The surface at stake is a largely helical face of the target, where oily side chains (leucine, phenylalanine, alanine, methionine, tyrosine) sit among acidic and basic ones, with a short loop at one edge. The target is a putative transcriptional regulatory protein from Actinomycetes, and the sequence used may be only one domain of it. The binder is a nanobody, which reaches this face with its three variable loops, CDR1 to CDR3. Nobody has measured binding here: the structures and the effects of every swap alike are computed by a structure prediction model.

Target: MATQIAKALLDAPDFIRLGLMLALERRPTEPRARTMFLQVRAQAFGQLVENFREFTPGLTDAHAHQVATYAMAGADGLFIAKEVGGDAVDLVALFELHARAIYDMARRFVEERKKR
Starting design: QVQLQESGGGLVQAGGSLRLSCAVSGSSFNNLKMDWYRQAPGKQRELVASLAGSGSTNYADSVKGRFTITRDNAKNTVYLQMNSLKPEDTAVYYCHAKQFGLGGSYRVSHYWGQGTQVTVSS

Computed backbone of the complex, before any changes:
Amino acid sequence: MATQIAKALLDAPDFIRLGLMLALERRPTEPRARTMFLQVRAQAFGQLVENFREFTPGLTDAHAHQVATYAMAGADGLFIAKEVGGDAVDLVALFELHARAIYDMARRFVEERKKR
Amino acid sequence: QVQLQESGGGLVQAGGSLRLSCAVSGSSFNNLKMDWYRQAPGKQRELVASLAGSGSTNYADSVKGRFTITRDNAKNTVYLQMNSLKPEDTAVYYCHAKQFGLGGSYRVSHYWGQGTQVTVSS
Repeated sequence: MATQIAKALLDAPDFIRLGLMLALERRPTEPRARTMFLQVRAQAFGQLVENFREFTPGLTDAHAHQVATYAMAGADGLFIAKEVGGDAVDLVALFELHARAIYDMARRFVEERKKR
Repeated sequence: QVQLQESGGGLVQAGGSLRLSCAVSGSSFNNLKMDWYRQAPGKQRELVASLAGSGSTNYADSVKGRFTITRDNAKNTVYLQMNSLKPEDTAVYYCHAKQFGLGGSYRVSHYWGQGTQVTVSS
């Protein structure tokens, strides 16, 4: 699973690179490409929230949004790390670590609520 | 990539017990939700028990109190302990895994075992 994420990013670097640049550098009139990129991310975010809810019943709306936000932010950061570090960055291994950390975090939120 | 192999089925008298095993290979349990389904002859496949990533369990009403789903992370194996078996429990039992990914599409993948026959005689 994490391998598929890494391969997708390596196969579509121009889309992610342009999208992140457009998201961060605002213009008086935003190009249509920015809107398309944000729509794709919104759909992905919604799917992640639903996935985390199913994977960890009992996750609150707030925690589900937090976990999904961290999951997407981490993927963005790993893409940037690969662009900056080149061959020194093992993107596949890092996405596997990221996925493990994120699903562990979701479980932990549910466990912490039960201790209250 | 995820592969599931059931075992432990067989013939048992009503009131007896069986423990089904589902060995998981090709992935860790980290992002898997594990389920047991069953299908009796001429009927639709039905959910029997599920074990979410959080450890939360859910059971069909027909098996509550009699069946227990558990997981052994060290053996990468999921179990279904079936007690107080009834002839109505006769079916092929299937292990199912739902894999939650972090890919760009955030798709969920489904994997099925080949099934193991459970026959409960009067």

Residues are numbered straight along each chain. Each mutant is built from the working design, meaning the best one so far, and replaces it only if the model prefers the mutant. At the start, K33 and K98 of the binder form salt bridges with the target's E54, R107 pairs with D11, and F100, L102 and Y106 supply most of the oily contact.

Q: The first mutant carries A52Y, Y106N and V108Y. In CDR2, A52 rests on the target's P57. In CDR3, Y106 lies against A44 and L48 and its backbone hydrogen-bonds to N51, while V108 only grazes N51. What happens?

A: This mutant is less likely to bind, by the model, so the working design stays. Y52 still meets P57, but N106 keeps only a hydrogen bond to N51, and Y108 finds no steady contact. The K33 salt bridge to E54 also disappears. Small, polar asparagine probably fills the oily patch poorly, though three swaps share the result.

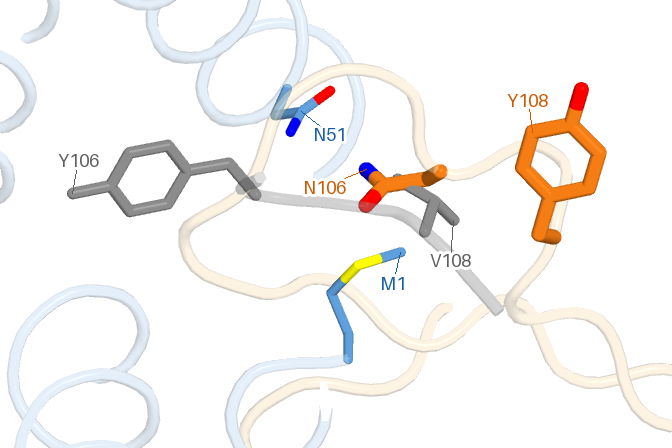
The swaps Y106N and V108Y near target residues M1 and N51, with the old side chains gray, the new ones orange, the target's residues blue, and the old binder laid onto the new pose. The close-ups each come from a single predicted structure, whose polar contacts are dashed; some don't hold up in repeat predictions, and the text doesn't count them.

Q: Next, G53N alone. G53 is in CDR2, where its backbone and that of the target's F55 hydrogen-bond to each other. Does a side chain help here?

A: By the model, binding becomes far less likely, and G53 stays. The binder can no longer be placed with any certainty, so there are no new contacts to read and the cause remains open.

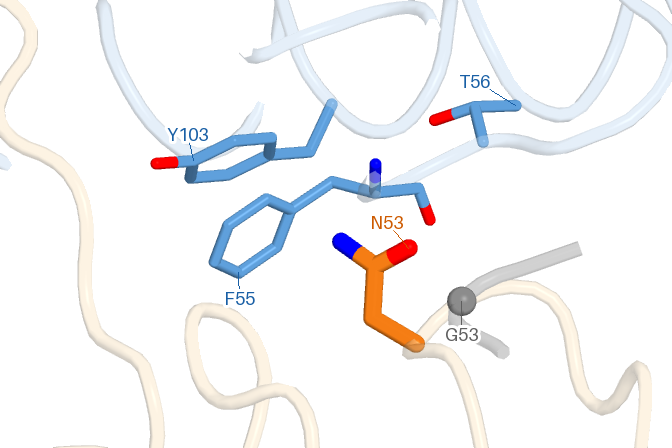
The swap G53N, with target residues F55, T56 and Y103.

Q: Now G53R, F100L and Y106H together. G53 has its backbone pairing with F55; F100 nestles among N51, E54, F55 and Y103, with a backbone hydrogen bond to Y103; Y106 covers A44 and L48. How does the trio fare?

A: Much less likely to bind, by the model, and the working design is unchanged. No dependable pose emerges. The trio alters three contact points at once, so the loss can't be pinned on any one of them.

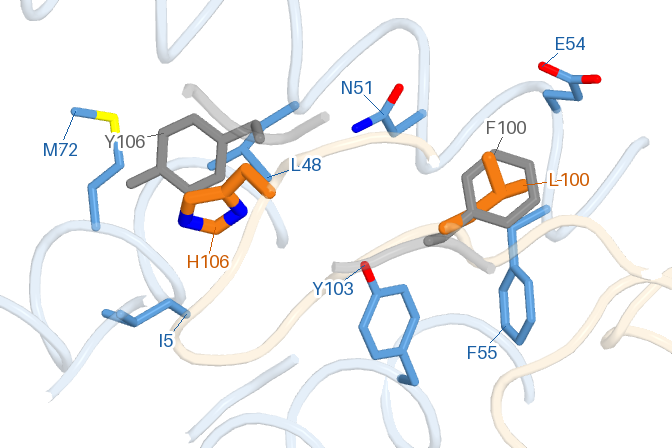
The swaps F100L and Y106H, laid onto the earlier design's pose, with target residues I5, L48, N51, E54, F55, M72 and Y103.

Q: S54T is a small swap in CDR2. S54 shares a backbone hydrogen bond with the target's F55 and touches T56. What does one extra methyl group do?

A: The mutant is more likely to bind, by the model, and T54 joins the working design. The backbone bond to F55 is gone, but T54 touches both T56 and V110. The added methyl probably offers V110 an oily surface that serine lacks.

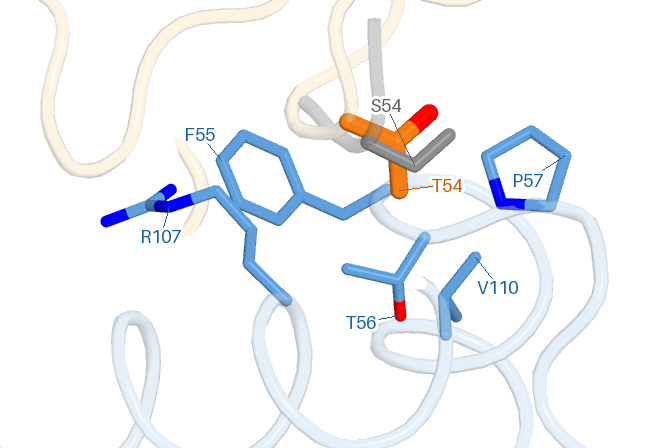
The swap S54T, with target residues F55, T56, P57, R107 and V110.

Q: Three CDR3 swaps follow: G101Y, G104L and R107K. G101 is only just within reach of Y103, G104 lies close to L10, D11 and A44, and R107 holds a salt bridge with D11. Can the loop take all three?

A: Not according to the model, which makes this mutant far less likely to bind; the working design stands. The pose is too uncertain to interpret. Lysine keeps the positive charge at 107, so charge loss there can't be the explanation, and the three swaps aren't separated.

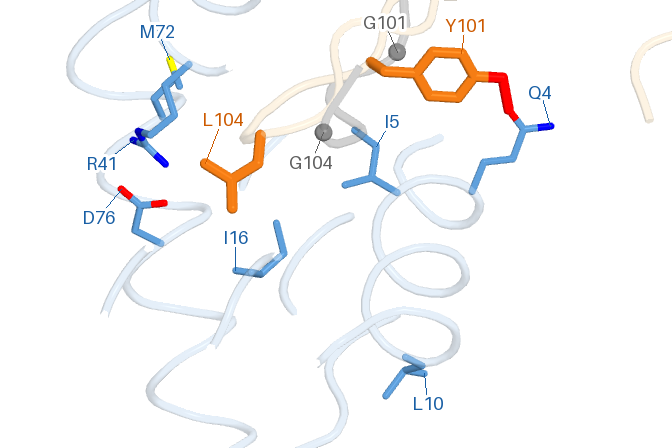
The swaps G104L and G101Y, with target residues Q4, I5, L10, I16, R41, M72 and D76.

Q: K33L changes a CDR1 residue whose positive charge pairs with the target's E54. What if that charge is replaced by an oily side chain?

A: Binding is far less likely, by the model, so K33 remains. The model settles on no pose for the mutant. A likely reason is that leucine can't pair with acidic E54.

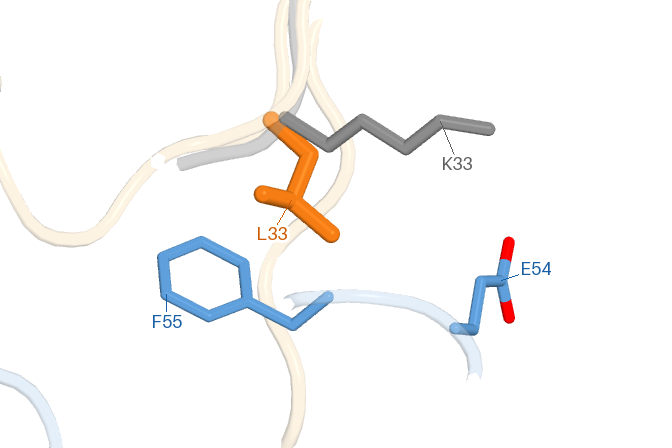
The swap K33L, laid onto the earlier design's pose, with target residues E54 and F55.

Q: G53S, G104S and R107I come together. The backbone of G53 bonds with that of F55, G104 sits near L10, D11 and A44, and R107 pairs with D11. What is the verdict?

A: By the model, this mutant is much less likely to bind, and none of its swaps is kept. Again the complex has no reliable arrangement. Isoleucine can't form the salt bridge to D11, which may contribute, but the other two swaps could matter as well.

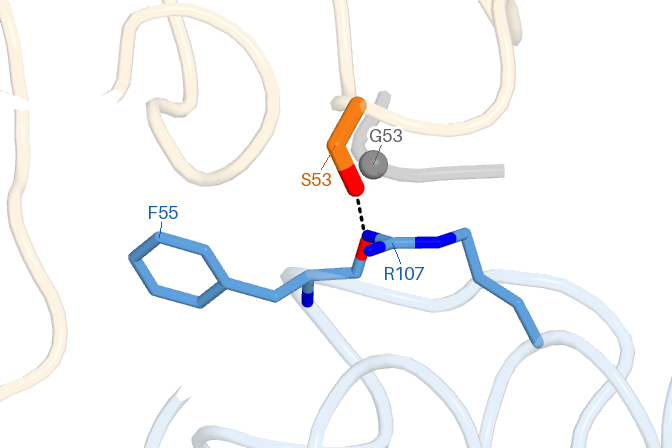
The swap G53S, with target residues F55 and R107.

Q: Consider N31S, T54S and G104A. N31 in CDR1 touches the target's Y103, T54 touches T56 and V110, and G104 lies near L10, D11 and A44. How do these three small swaps turn out?

A: Far less likely to bind, by the model; the working design holds. No trustworthy pose is left to compare. T54S merely restores the starting residue, so N31S, G104A or the combination probably accounts for much of the drop.

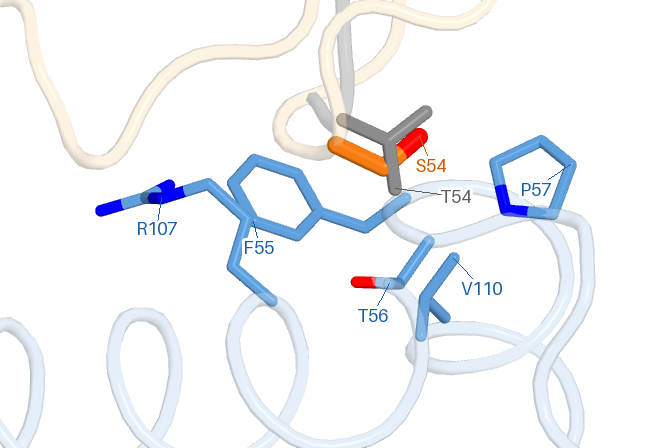
The swap T54S, with target residues F55, T56, P57, R107 and V110.

Q: G53N returns, this time beside T54 rather than S54. G53 still has its backbone bond with F55. Does the new neighbor change the answer?

A: It doesn't: the mutant is far less likely to bind, by the model, and G53 is retained. The placement is once more unreliable, and the contacts offer no explanation.

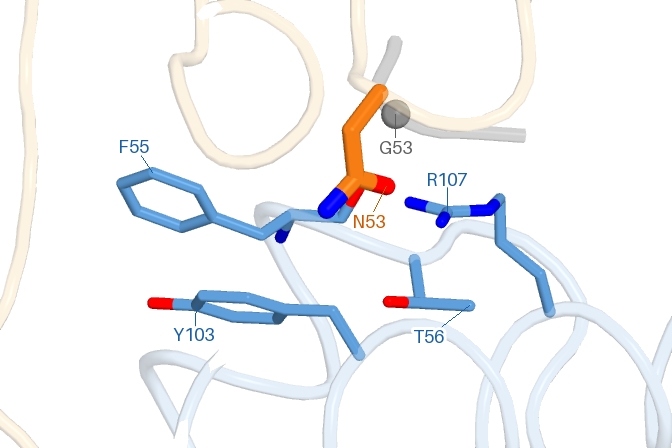
The swap G53N, with target residues F55, T56, Y103 and R107.

Q: What of G53N with F100L and S105N? G53 pairs by backbone with F55; F100 meets N51, E54, F55 and Y103; S105 touches K7 and hydrogen-bonds to D11 through both backbone and side chain.

A: This mutant is more likely to bind, by the model, and all three swaps enter the working design. N53 keeps the backbone pairing and adds side-chain hydrogen bonds to T56 and the backbone of F55. L100 settles among L48, N51, F52 and F55, while N105 keeps a bond to D11 and touches L10. Asparagine's polar side chain plausibly helps at 53, but only in this company, and no single swap earns the credit.

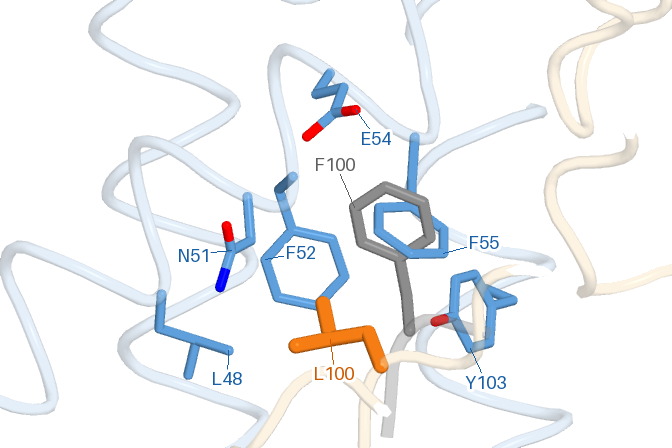
The swap F100L, with target residues L48, N51, F52, E54, F55 and Y103.

Q: T54N is tried next. T54 now touches only T56. Is a polar side chain better placed here?

A: Yes, the mutant is more likely to bind, by the model, and N54 is carried forward. It touches T56 and R107, and its side chain hydrogen-bonds to the backbone of P57. That added polar contact is the likely gain.

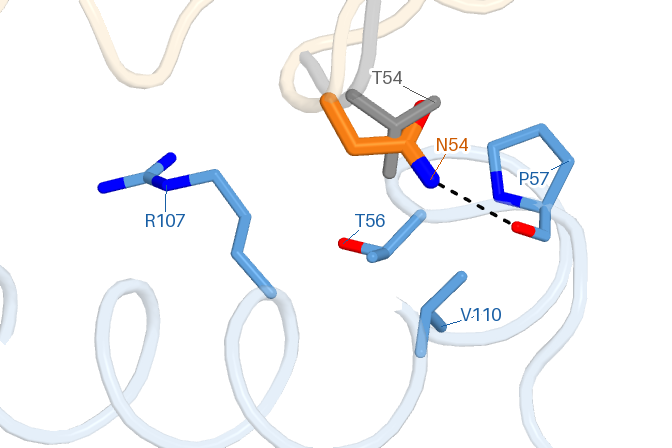
The swap T54N, with target residues T56, P57, R107 and V110.

Q: K33L is tested in the updated design, where K33 lies against the target's E54 and F55. Is the lysine still needed?

A: The model still prefers it: with leucine the mutant is less likely to bind, and K33 stays. L33 touches the same two residues, but N31 loses its hydrogen bond to R107. Leucine's lack of charge beside acidic E54 is a probable cause.

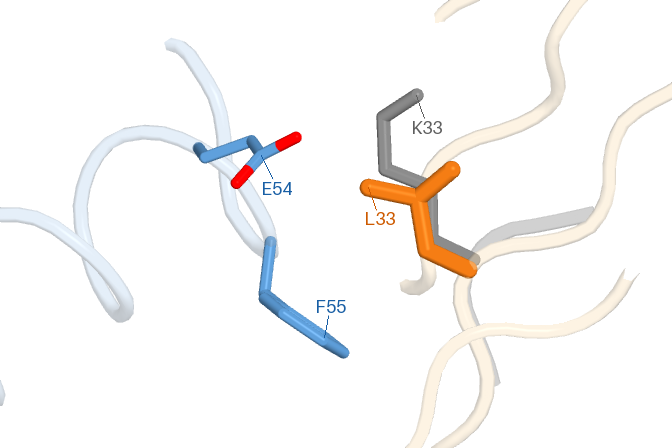
The swap K33L, with target residues E54 and F55.

Q: G104L stands alone here. G104 lies near L10, A75 and F79 without really pressing on them. Does an oily side chain pay off?

A: It makes no clear difference: the mutant is about as likely to bind, by the model, and G104 is kept. L104 does rest on A75 and F79, yet that extra oily contact seems to bring no net benefit.

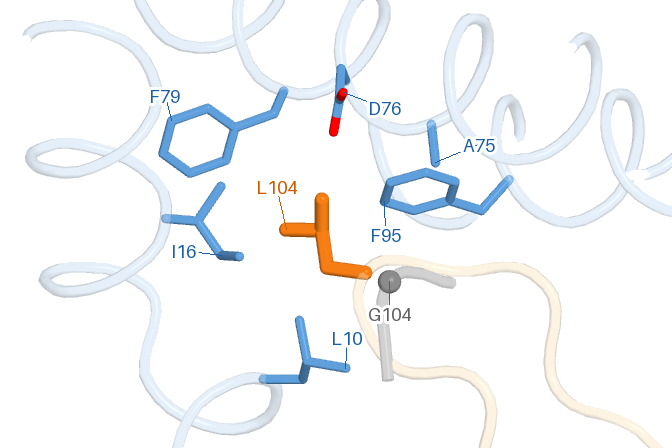
The swap G104L, with target residues L10, I16, A75, D76, F79 and F95.

Q: L32S alters a CDR1 residue that has no steady contact with the target. Can such a position matter?

A: Apparently so, since the mutant is less likely to bind, by the model, and L32 remains. S32 makes no contact either, but hydrogen bonds from N30 and N31 to R107, and from L100 to Y103, are lost, while N53 gains contact with Y103. The effect is presumably indirect, passed on through neighboring residues.

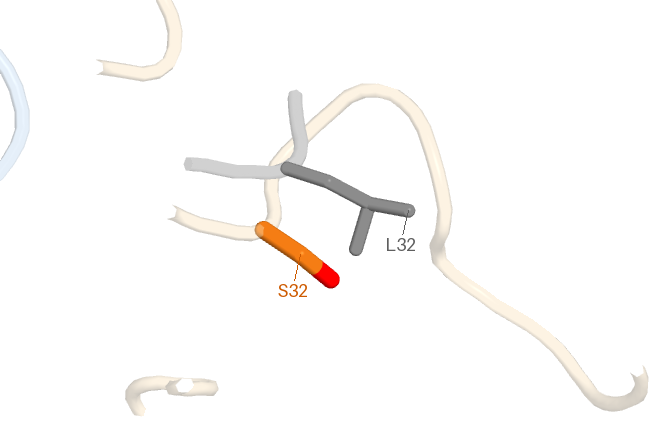
The swap L32S, with no target residue close enough to be drawn.

Q: L32S, K33L and G104L are now combined. L32 touches nothing on the target, K33 lies against E54 and F55, and G104 is close to L10, A75 and F79. Do their effects add up?

A: Not simply. The combination is about as likely to bind as the working design, by the model, which therefore stays. L33 holds on to E54 and F55, L104 reaches I16, A75, F79 and F95, and N30 loses its backbone bond to R107. The wider oily contact of L104 may offset losses elsewhere, but this isn't isolated.

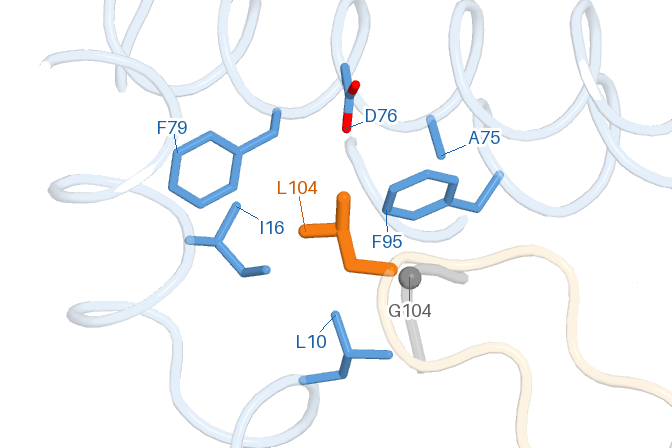
The swap G104L, with target residues L10, I16, A75, D76, F79 and F95.

Q: Y106V shortens a CDR3 side chain that now rests on the target's L48 and M72. Is being oily enough?

A: Seemingly not; the mutant is less likely to bind, by the model, and Y106 is kept. V106 still meets L48 but misses M72, probably because valine is smaller.

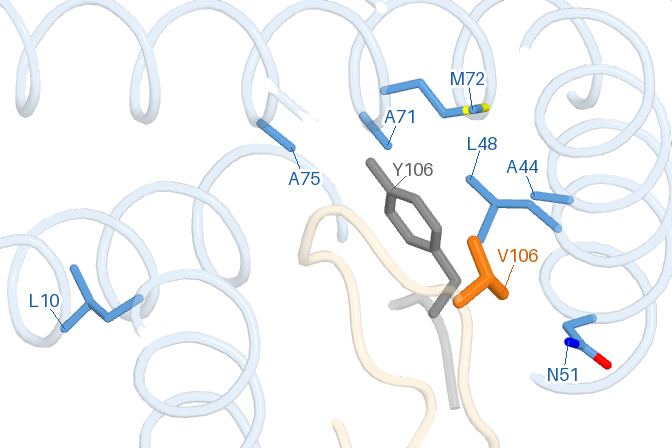
The swap Y106V, with target residues L10, A44, L48, N51, A71, M72 and A75.

Q: L102F, G104N and R107N arrive together. L102 contacts F52, A99, I102 and Y103, G104 lies near L10, A75 and F79, and R107 pairs with D11. What does the exchange bring?

A: Binding is far less likely, by the model, and the working design stays. F102 keeps its old contacts and adds A71, and N104 touches D11, but N107 meets K7 instead of forming the salt bridge. L100 also loses its backbone bond to Y103. Uncharged asparagine can't replace arginine's pairing with D11, a plausible part of the loss.

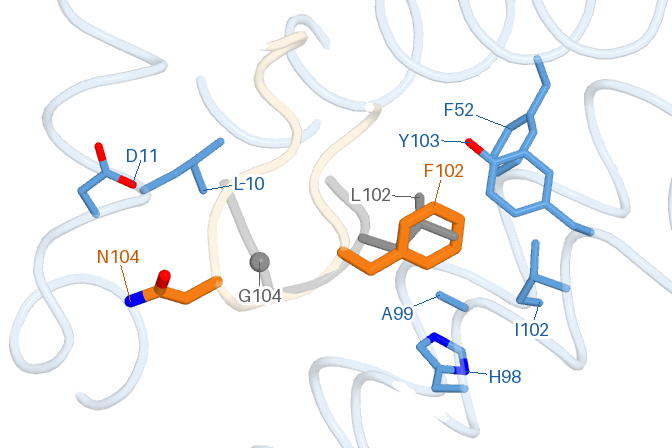
The swaps L102F and G104N, with target residues L10, D11, F52, H98, A99, I102 and Y103.

Q: Y106K puts a positive charge where Y106 lies against L48 and M72. Can this spot take it?

A: The model says no: the mutant is far less likely to bind, and Y106 stays. No firm pose comes out. A charged side chain is probably a poor match for these oily neighbors.

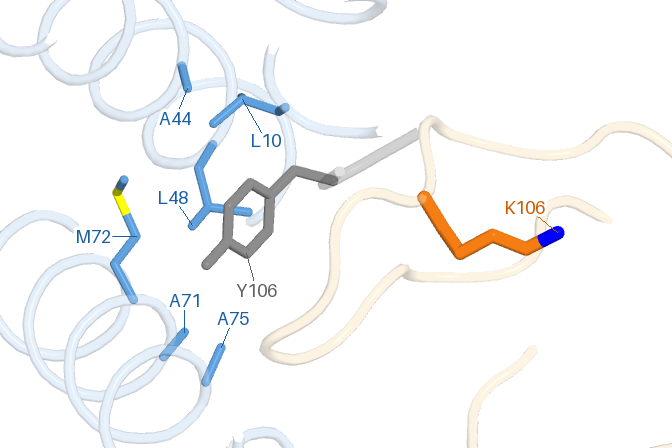
The swap Y106K, laid onto the earlier design's pose, with target residues L10, A44, L48, A71, M72 and A75.

The best design overall is therefore the one with G53N, S54N, F100L and S105N relative to the start. It is far more likely to bind than the starting design, by the model, and its pose is predicted with confidence.

Final design: QVQLQESGGGLVQAGGSLRLSCAVSGSSFNNLKMDWYRQAPGKQRELVASLANNGSTNYADSVKGRFTITRDNAKNTVYLQMNSLKPEDTAVYYCHAKQLGLGGNYRVSHYWGQGTQVTVSS

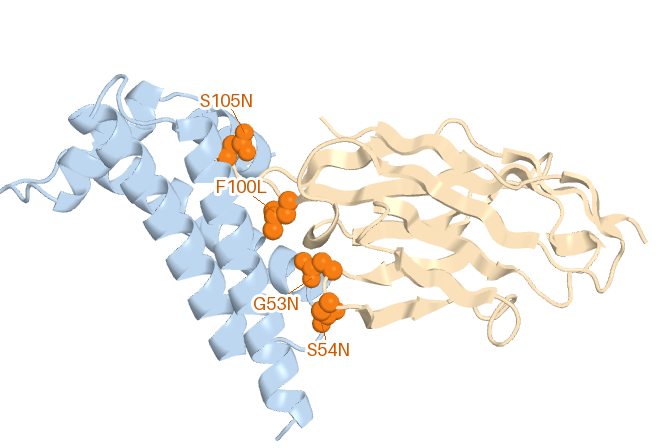
The whole final complex, with the target pale blue, the binder pale orange, and the side chains that differ from the start shown as orange spheres.

Q: What does this target want from a binder?

A: The predictions favor a large aromatic side chain at 106, against the target's L48 and M72: valine alone does worse there and lysine far worse, while asparagine and histidine appear only in losing combinations. They favor lysine at 33, beside E54 and F55, since leucine alone loses in both settings, though it is tolerated in one combination. R107 looks valuable for its salt bridge with D11; every mutant that replaces it does far worse, but always with other swaps present. In CDR2, asparagine suits 54, ahead of threonine, which is ahead of serine. Asparagine at 53 is favored only alongside L100 and N105, and their separate shares are unknown. L102 covers an oily patch around F52, A99, I102 and Y103, and phenylalanine there is untested alone. Position 104 gains nothing clear from leucine, and L32 is best left alone despite touching nothing. What to avoid, then, is charge or a small side chain at 106, loss of the positive charge at 33, and the assumption that a swap behaves the same in every background.